Editing an antibody Fv against a cell-cycle regulation HIT-like protein

The target was the cell-cycle regulation HIT-like protein from Candidatus Kinetoplastibacterium.

Target sequence: MNDDCIFCKIIKKDLPAKIVFEDKEFIVFCDKNPIAKLHLLLVTRTHIESLQNISNNDSEWLGRMISIIPKLAIDNGCKDGFRIVSNAGINSGQEVPHLHFHILGGRDLHRKML

Starting Fv, with heavy (HC) and light (LC) chains each numbered sequentially: VH: QVQLVQSGAEVKKPGSSVKVSCKASGYTFTSYLMHWVRQAPGQGLEWIGYIAPYNGQTEYNQKFKDKATITADESTNTAYMELSSLRSEDTAVYYCARLSTDRAYWGQGTLVTVSS VL: DIQMTQSPSTLSASVGDRVTITCSASSSVSYVHWYQQKPGKAPKLLIYTTDDLQSGVPARFSGSGSGTEFTLTISSLQPDDFATYYCHQDYGYDYTFGQGTKVEVK

Here is the predicted structure of the unmutated complex.
């Protein structure tokens, strides 16, 4: 099977993206079709399909993943609030089957999501 | 096997232009960025820019933004870089390269010499 | 642009020597890559993401570092290792190379 995962291609620098942060475990880039003033995608470099595919053995790197988010949001102008969303599986509307968090922020953020 | 084959050496007068080609084989041309990198005689490597062949999107080093134009023809699996308004300081070996995080493939280089 | 500065610019060494080359970034990067280049040849990737050896690269090559400081080490220099070495970073699609370190026969 050819590699058709768009996020895997961005991770390998085979497709372009506006990168905000990256290290050996994670990469963060701007969503091409933002729904808020700040819309970042925090993505695992390892291809993991969704949160449905993790276990207790993953706690340490998941903790590191979450810990990146506050600084990213603050450094990008969202110190007064941000939203984190991860869609896991078909019933959540997940379109790219590669584990990622949406980081959303800005005064235009829709408050009625929950 | 991945192969990048570049056009031959060029000797040019100041003020003219040159177009260097890079023909790719052994992989799906539209699935990867193509980079251009130069190396002046006795000097280090300088990144010029890239093209995404599937849609023609380019990015350039600011230094080369008004000097280089990168294009691709997906029907021939060939990338091109055109250098305009050549000056003697543009004398260099120019490489095309496919640069992934964990792999790199380089063309053989094209020497462009600019002299009166 | 993130500037990459290598030290030393030239290094004279003998076969069997331990060689260390350093690379300093003008601002923090998450990792660097190391290339080897011999005269008349294209660069060859040796180490990617700071410390991962490319397939076929001898185990005498190693890399380390973080933040702004990175090193390439050759534990026991061999005749094939006389070449110019470049560090390279691609953080955020900002592609820059160090100025190079030439390793030559003492």
């Amino acid at each position: 099977m050819n590699d058709d995962c768009i996020f895997c291609k961005i991770i390998k620098k085979d497709l372009p993206a506006k990168i905000v942060f990256e290290d050996k475990e994670f990469i963060v880039f701007c969503d091409k079709n933002p729904i808020a003033k700040l819309h970042l995608l925090l993505v695992t470099r390892t291809h993991i399909e969704s949160l449905q595919n993790i276990s207790n053995n993953d706690s340490e790197w998941l903790g590191r993943m979450i810990s990146i988010i506050p600084k990213l949001a603050i450094d990008n102008g969202c110190k007064d609030g941000f939203r984190i969303v991860s869609n896991a599986g078909i019933n959540s509307g997940q379109e790219v089957p590669h584990l990622h968090f949406h980081i959303l922020g800005g005064r235009d953020l829709h408050r009625k999501m929950l | 096997q991945v192969q990048l084959v570049q056009s031959g050496a060029e000797v040019k007068k100041p003020g003219s232009s040159v177009k260097v080609s890079c023909k790719a084989s052994g992989y799906t041309f539209t699935s990867y960025l193509m980079h251009w990198v130069r190396q002046a005689p006795g000097q280090g490597l300088e990144w010029i820019g890239y093209i995404a062949p599937y849609n023609g999107q380019t990015e350039y080093n600011q230094k080369f933004k008004d000097k280089a134009t990168i294009t691709a023809d997906e029907s021939t699996n060939t990338a091109y870089m055109e250098l305009s308004s050549l000056r003697s300081e543009d004398t260099a070996v120019y490489y095309c390269a496919r640069l992934s995080t964990d792999r790199a493939y380089w063309g053989q280089g094209t020497l462009v010499t600019v002299s009166s | 642009d993130i500037q990459m500065t290598q030290s030393p610019s030239t290094l004279s060494a003998s076969v069997g020597d331990r060689v260390t080359i350093t690379c300093s970034a003008s601002s923090s990067v998450s990792y660097v890559h190391w290339y080897q280049q011999k005269p008349g040849k294209a660069p060859k990737l040796l180490i990617y993401t700071t410390d991962d050896l490319q397939s076929g690269v001898p185990a005498r090559f190693s890399g380390s570092g973080s933040g702004t400081e990175f090193t390439l080490t050759i534990s026991s220099l061999q005749p094939d290792d006389f070449a110019t070495y470049y560090c390279h970073q691609d953080y955020g699609y900002d592609y820059t190379f160090g100025q190079g370190t030439k390793v030559e026969v003492k």

All structures and outcomes here were computed predictions, and none was measured.

Trial 1 changed HC Tyr32 to Asp, HC Tyr54 to Thr, LC Ser30 to Leu and LC Asp90 to Val, and was predicted to weaken binding greatly. The tyrosines had rested against target Asp14 and Leu15, LC Ser30 had hydrogen-bonded to the backbone of target Glu22, and LC Asp90 had formed a salt bridge with target Lys13. The variant could not be placed reliably. Losing that bridge and setting an acid beside target Asp14 were both plausible costs. The starting design remained the template.

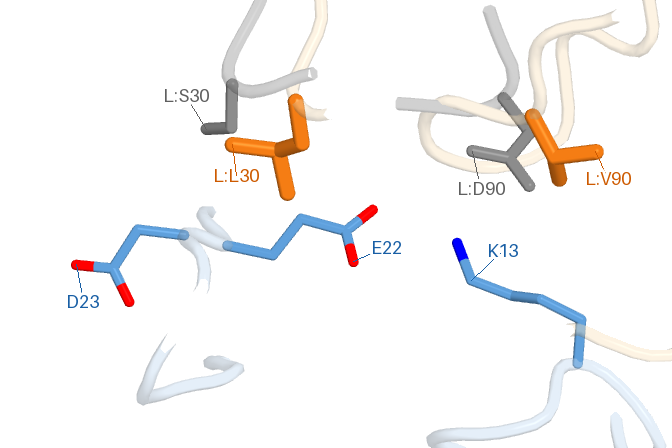
LC Ser30 to Leu and LC Asp90 to Val near target Lys13, Glu22 and Asp23, with old side chains gray, new ones orange and target residues blue. These views use one predicted model apiece and draw its polar contacts as dashes; a bond that most other predictions lack is treated as absent in the text.

Trial 2 combined HC Ser31 to Asn, HC Ser100 to Arg, LC Tyr93 to Asn and LC Tyr95 to Trp. Predicted binding weakened sharply. In the template's CDR3 loops, HC Ser100 hydrogen-bonded to target Asp14, and LC Tyr93 to the backbone of target Ile10 and Leu15. The other two positions made only faint contact. Arginine may have been too large for the serine's place, but the new pose was uncertain and no edit could be singled out.

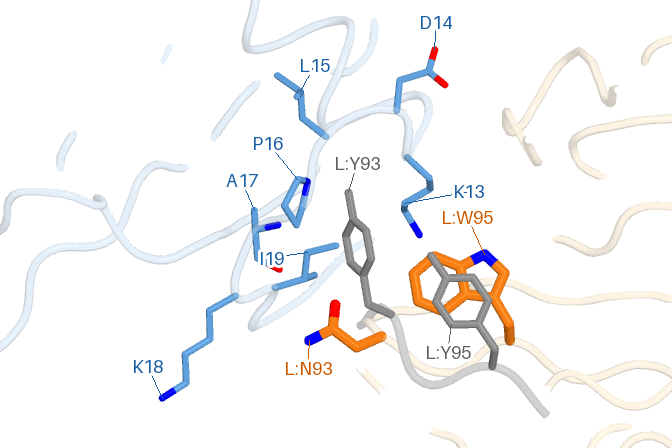
LC Tyr93 to Asn and LC Tyr95 to Trp beside target residues Lys13 through Ile19.

Trial 3 changed LC Gly92 to Pro in CDR3, which was predicted to weaken binding. The glycine backbone had hydrogen-bonded to target Glu22. Proline lacks an amide hydrogen and restricts the backbone, so it may have disturbed that bond or the loop's shape, though no dependable pose confirmed this.

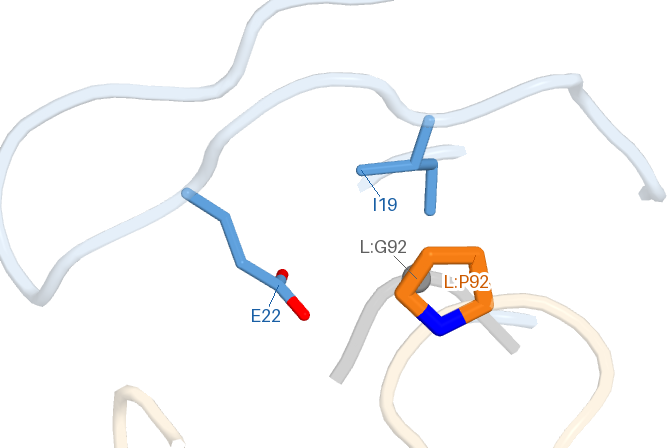
LC Gly92 to Pro near target Ile19 and Glu22.

Trial 4 introduced HC Tyr50 to Phe, HC Tyr54 to Leu, HC Ser100 to Pro and LC Thr49 to Ala. Modelled binding was much weaker. The HC CDR2 tyrosines had covered target Pro16 and Leu15, and the backbone of LC Thr49 had bonded to target Lys24. Proline removed the hydroxyl that HC Ser100 offered target Asp14, one possible cause in a complex too uncertain to interpret.

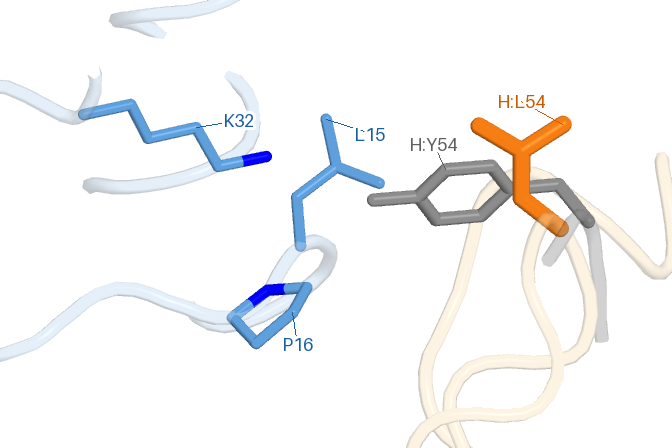
HC Tyr54 to Leu, laid onto the template's pose, near target Leu15, Pro16 and Lys32.

Trial 5 paired HC Ser31 to Tyr with LC Asp90 to Ser, and a large weakening was predicted. HC Ser31 had only grazed target Lys9 and Asp14, whereas LC Asp90 had held target Lys13 through both charge and backbone. The new contacts were unresolved. As in trial 1, a neutral replacement could not keep the salt bridge, although the added tyrosine might also have interfered.

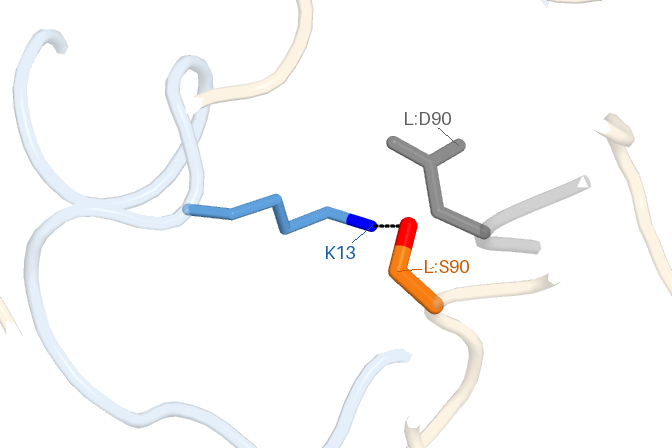
LC Asp90 to Ser beside target Lys13.

Trial 6 changed HC Ser100 to Gly and LC Tyr93 to Phe. The pair was predicted to weaken binding. Each edit deleted a hydrogen-bonding hydroxyl, directed respectively at target Asp14 and at the backbone of target Ile10 and Leu15. The variant had no trustworthy pose, and either loss might have been responsible.

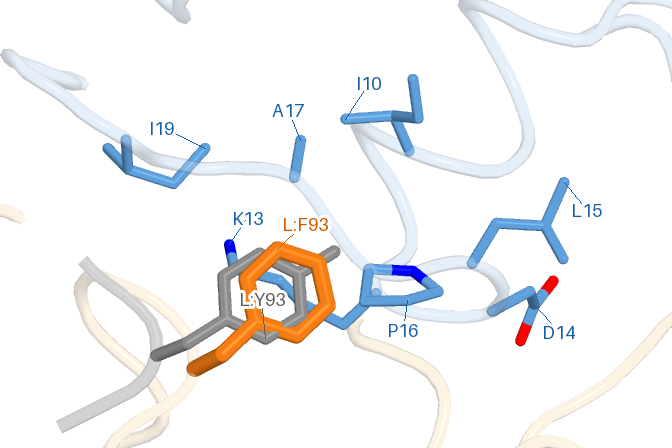
LC Tyr93 to Phe among target residues including Ile10, Leu15 and Pro16.

In trial 7, HC Ser31 to Arg and LC Ser30 to Phe weakened predicted binding severely. Both put bulky groups in place of small CDR1 serines, one near target Lys9 and the other bonded to the backbone of target Glu22. Crowding or repulsion from that lysine was conceivable, but the new geometry was unclear.

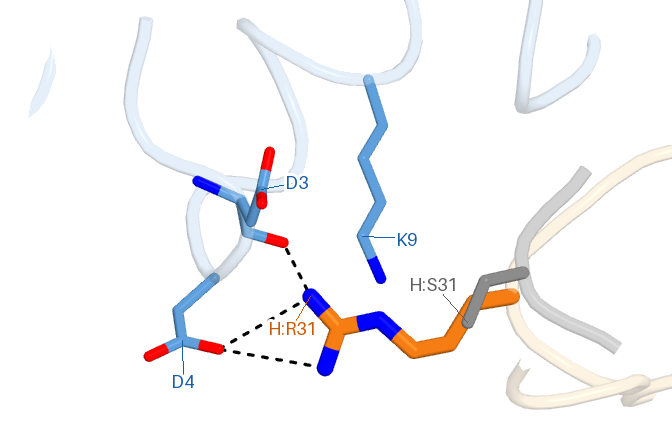
HC Ser31 to Arg near target Asp3, Asp4 and Lys9.

Trial 8 combined HC Ser31 to Asp, HC Ser100 to Ala, LC Ser30 to Gly and LC Gly92 to Tyr. Binding was predicted to weaken greatly. The last three edits altered residues that had hydrogen-bonded to target Asp14 or Glu22, so several polar anchors may have loosened together. No reliable pose emerged, and the starting design was still the template.

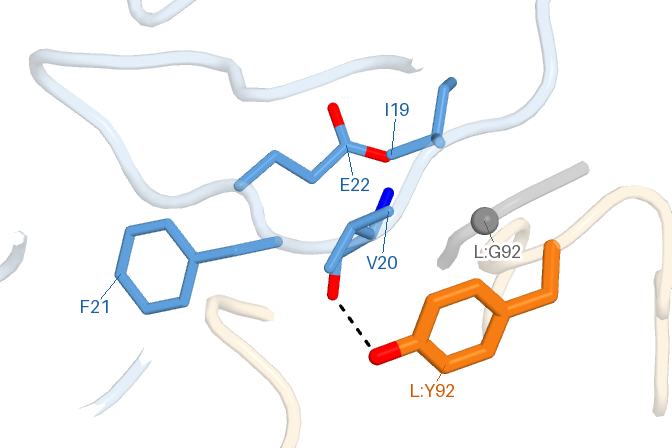
LC Gly92 to Tyr beside target residues Ile19 through Glu22.

Trial 9 changed HC Arg103 to Glu and LC Tyr91 to Phe, both in CDR3 loops, and was predicted to strengthen binding. HC Arg103 had made no lasting contact, while the glutamate brushed target Lys12, a better charge match. LC Phe91 kept the tyrosine's contact with target Glu22 and added target Phe21, suggesting that a less polar ring suited this strand. Elsewhere, LC Ser30 settled against target Glu22 and HC Leu33 lost its backbone bond to target Asp14. Both edits entered the template, their separate contributions unknown.

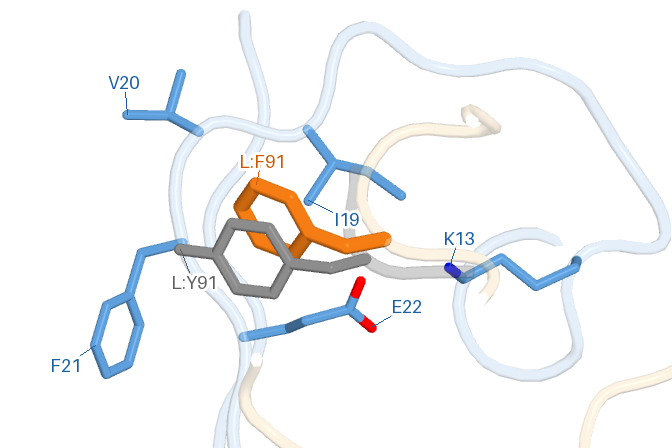
LC Tyr91 to Phe near target Lys13 and Ile19 through Glu22.

Trial 10, HC Leu99 to Arg, left predicted binding about the same. This CDR3 leucine had skimmed target Lys13. Arginine also approached target Asp14 but formed no salt bridge, and LC Tyr93 lost contact with target Pro16. The edit was not kept.

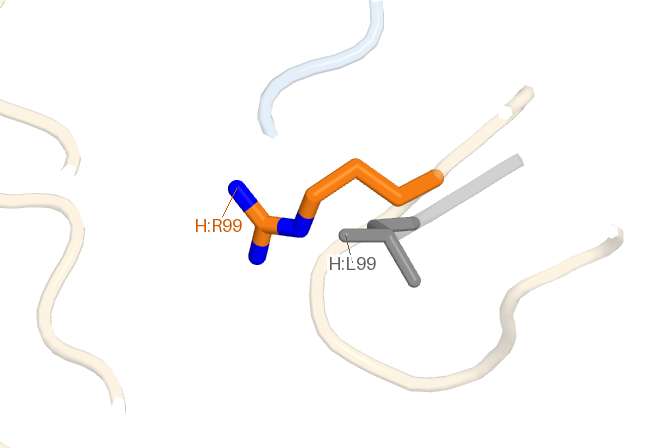
HC Leu99 to Arg, with no target residue close enough to be drawn.

Trial 11 changed LC Tyr93 to Ile, with essentially no predicted effect. In the current template, the tyrosine lay against target Pro16 and Ala17 without its original hydrogen bonds. Isoleucine made no persistent contact, and HC Thr101 lost a bond to the backbone of target Ile11. The ring seemed dispensable in this setting, but the template was unchanged.

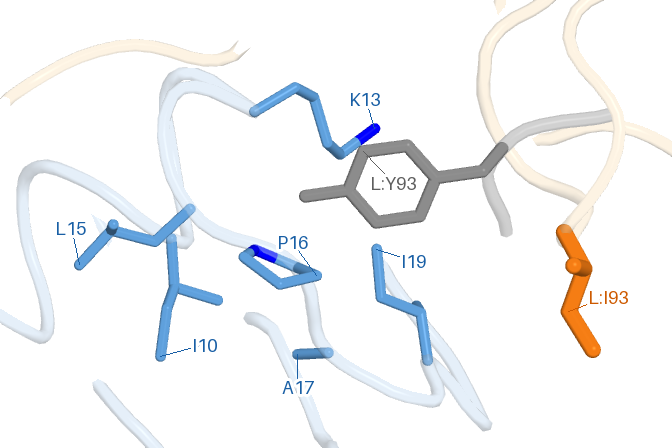
LC Tyr93 to Ile near target residues including Pro16 and Ala17.

Trial 12 paired HC Tyr32 to Trp with LC Phe91 to Ser. Computed binding weakened markedly, and both edits were dropped. Serine gave up the ring that had met target Phe21 and Glu22, while tryptophan enlarged the one against target Asp14. With the pose uncertain, lost packing and crowding were both possible.

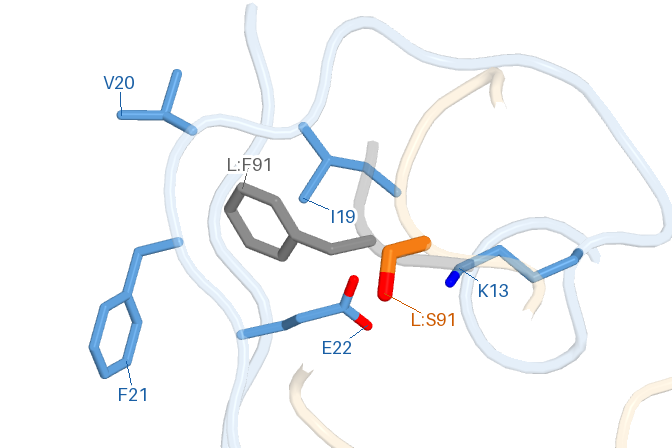
LC Phe91 to Ser near target Lys13 and Ile19 through Glu22.

Trial 13 changed LC Tyr93 to Trp, and predicted binding held roughly level. The side chain traded its packing against target Pro16 and Ala17 for a hydrogen bond to the backbone of target Ala17 and contact with target Lys18. The exchange appeared even, and tyrosine stayed.

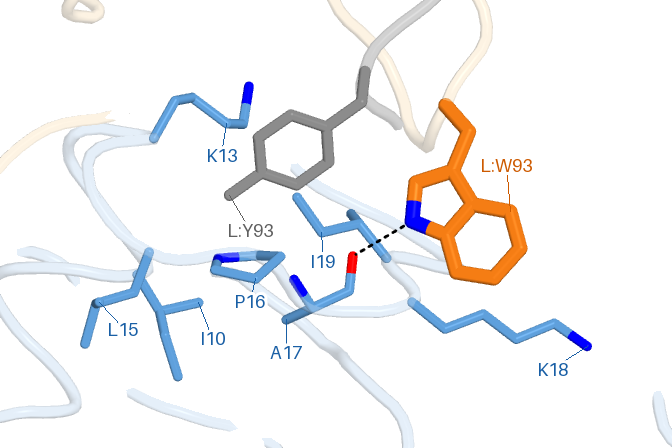
LC Tyr93 to Trp near target residues including Pro16, Ala17 and Lys18.

Trial 14 changed LC Tyr31 to Leu in CDR1, which was predicted to strengthen binding greatly. The tyrosine had touched and hydrogen-bonded to target Glu22. Leucine gave up that bond but lay along target Glu22, Asp23 and Lys24. LC Thr49 gained a hydrogen bond to target Lys24, while LC Ser30 lost its packing against target Glu22. The shorter, branched side chain probably fitted this stretch more closely, outweighing a polar bond that water could replace. This variant became the template.

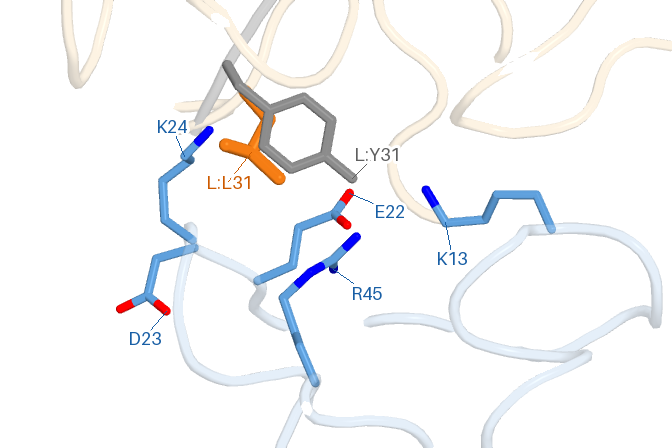
LC Tyr31 to Leu among target Lys13, Glu22, Asp23, Lys24 and Arg45.

In trial 15, HC Ser31 to Gln and LC Val29 to Ile made little difference to predicted binding. Glutamine kept a glancing contact with target Asp14 and added one with target Lys9, while isoleucine lost valine's faint contact with target Glu22. Both CDR1 positions looked peripheral, and neither edit was retained.

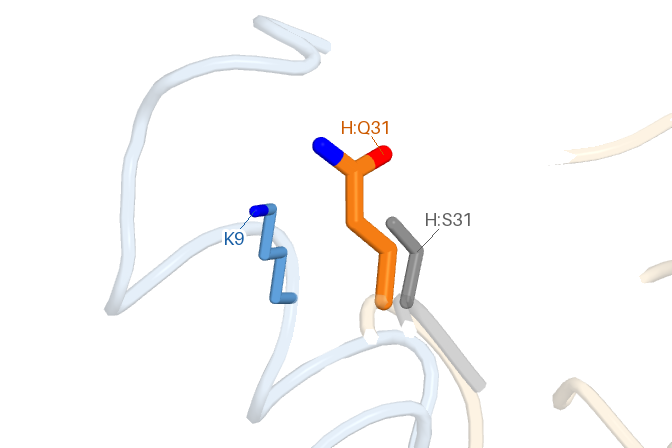
HC Ser31 to Gln near target Lys9.

Trial 16 repeated LC Tyr93 to Trp on the newer template. Predicted binding was again about unchanged. Tyrosine now rested on target Ala17 and Lys18, and tryptophan extended this to target Pro16. The added surface brought no evident benefit, so the template stood.

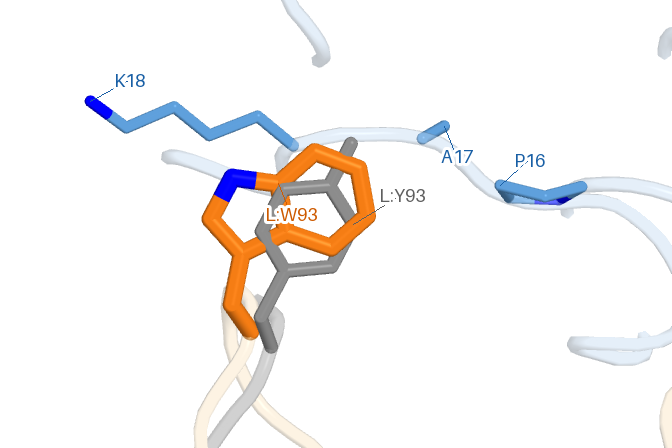
LC Tyr93 to Trp beside target Pro16, Ala17 and Lys18.

Trial 17 combined HC Tyr54 to Glu, HC Gln57 to Glu, LC Tyr93 to Ala and LC Tyr95 to Trp. The set was predicted to strengthen binding. HC Glu57 kept glutamine's contact with target Pro16 and added a salt bridge to target Lys32. LC Trp95 pressed against target Lys13, which tyrosine had only grazed. Meanwhile, HC Glu54 largely released target Leu15, and LC Ala93 left target Ala17 and Lys18. The new charge pair and broader ring plausibly outweighed these losses, though neither was tested alone. All four edits were kept.

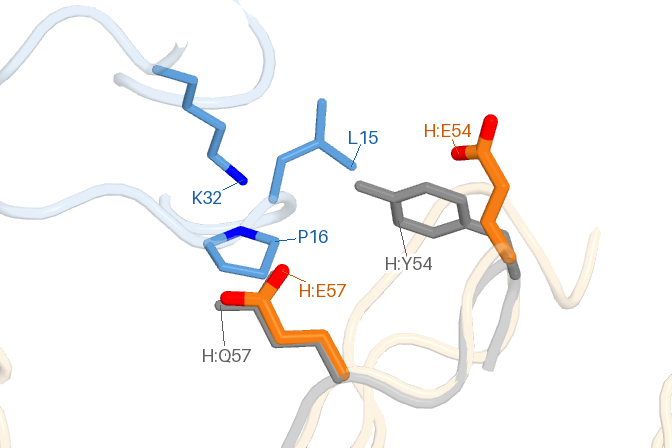
HC Gln57 to Glu and HC Tyr54 to Glu near target Leu15, Pro16 and Lys32.

The trial 17 design was the best overall, with a confidently modelled interface and much stronger predicted binding than the start. It carried HC Glu54, Glu57 and Glu103, and LC Leu31, Phe91, Ala93 and Trp95.

Final sequence: VH: QVQLVQSGAEVKKPGSSVKVSCKASGYTFTSYLMHWVRQAPGQGLEWIGYIAPENGETEYNQKFKDKATITADESTNTAYMELSSLRSEDTAVYYCARLSTDEAYWGQGTLVTVSS VL: DIQMTQSPSTLSASVGDRVTITCSASSSVSLVHWYQQKPGKAPKLLIYTTDDLQSGVPARFSGSGSGTEFTLTISSLQPDDFATYYCHQDFGADWTFGQGTKVEVK

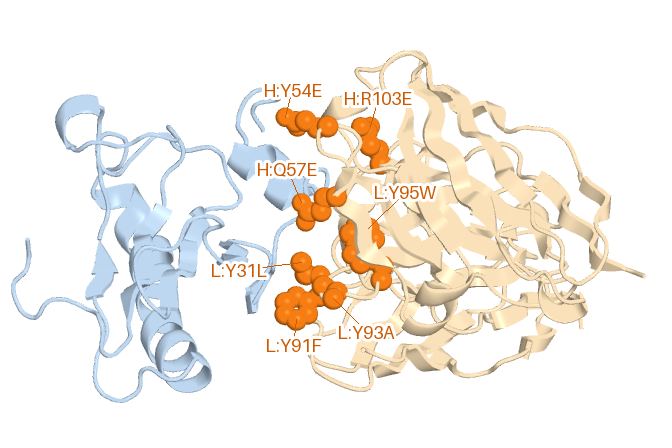
The final complex, with the target pale blue, the binder pale orange and side chains that differ from the start as orange spheres.

The predictions favored acids facing the target's lysines: HC Asp102 at Lys12, LC Asp90 at Lys13, LC Asp51 and Asp52 at Lys24, and HC Glu57 at Lys32. They also favored well-fitted nonpolar groups, most clearly LC Leu31 along target Glu22 to Lys24, the only gain traced to a single edit. Aromatic LC Phe91 covered target Ile19 to Glu22, and LC Trp95 met target Lys13, while HC Tyr32, Leu33, Tyr50 and Ala52 cradled target Asp14 to Pro16. Small hydroxyl-bearing residues supplied hydrogen bonds at HC Ser100, HC Thr101, LC Ser30 and LC Thr49. LC position 93 needed no ring in the later templates.

The predictions disfavored proline at LC position 92. They also argued against neutralizing LC Asp90, replacing HC Ser100, HC Tyr32 or LC Ser30, and removing the ring of LC Phe91, although those cautions rested only on combined edits.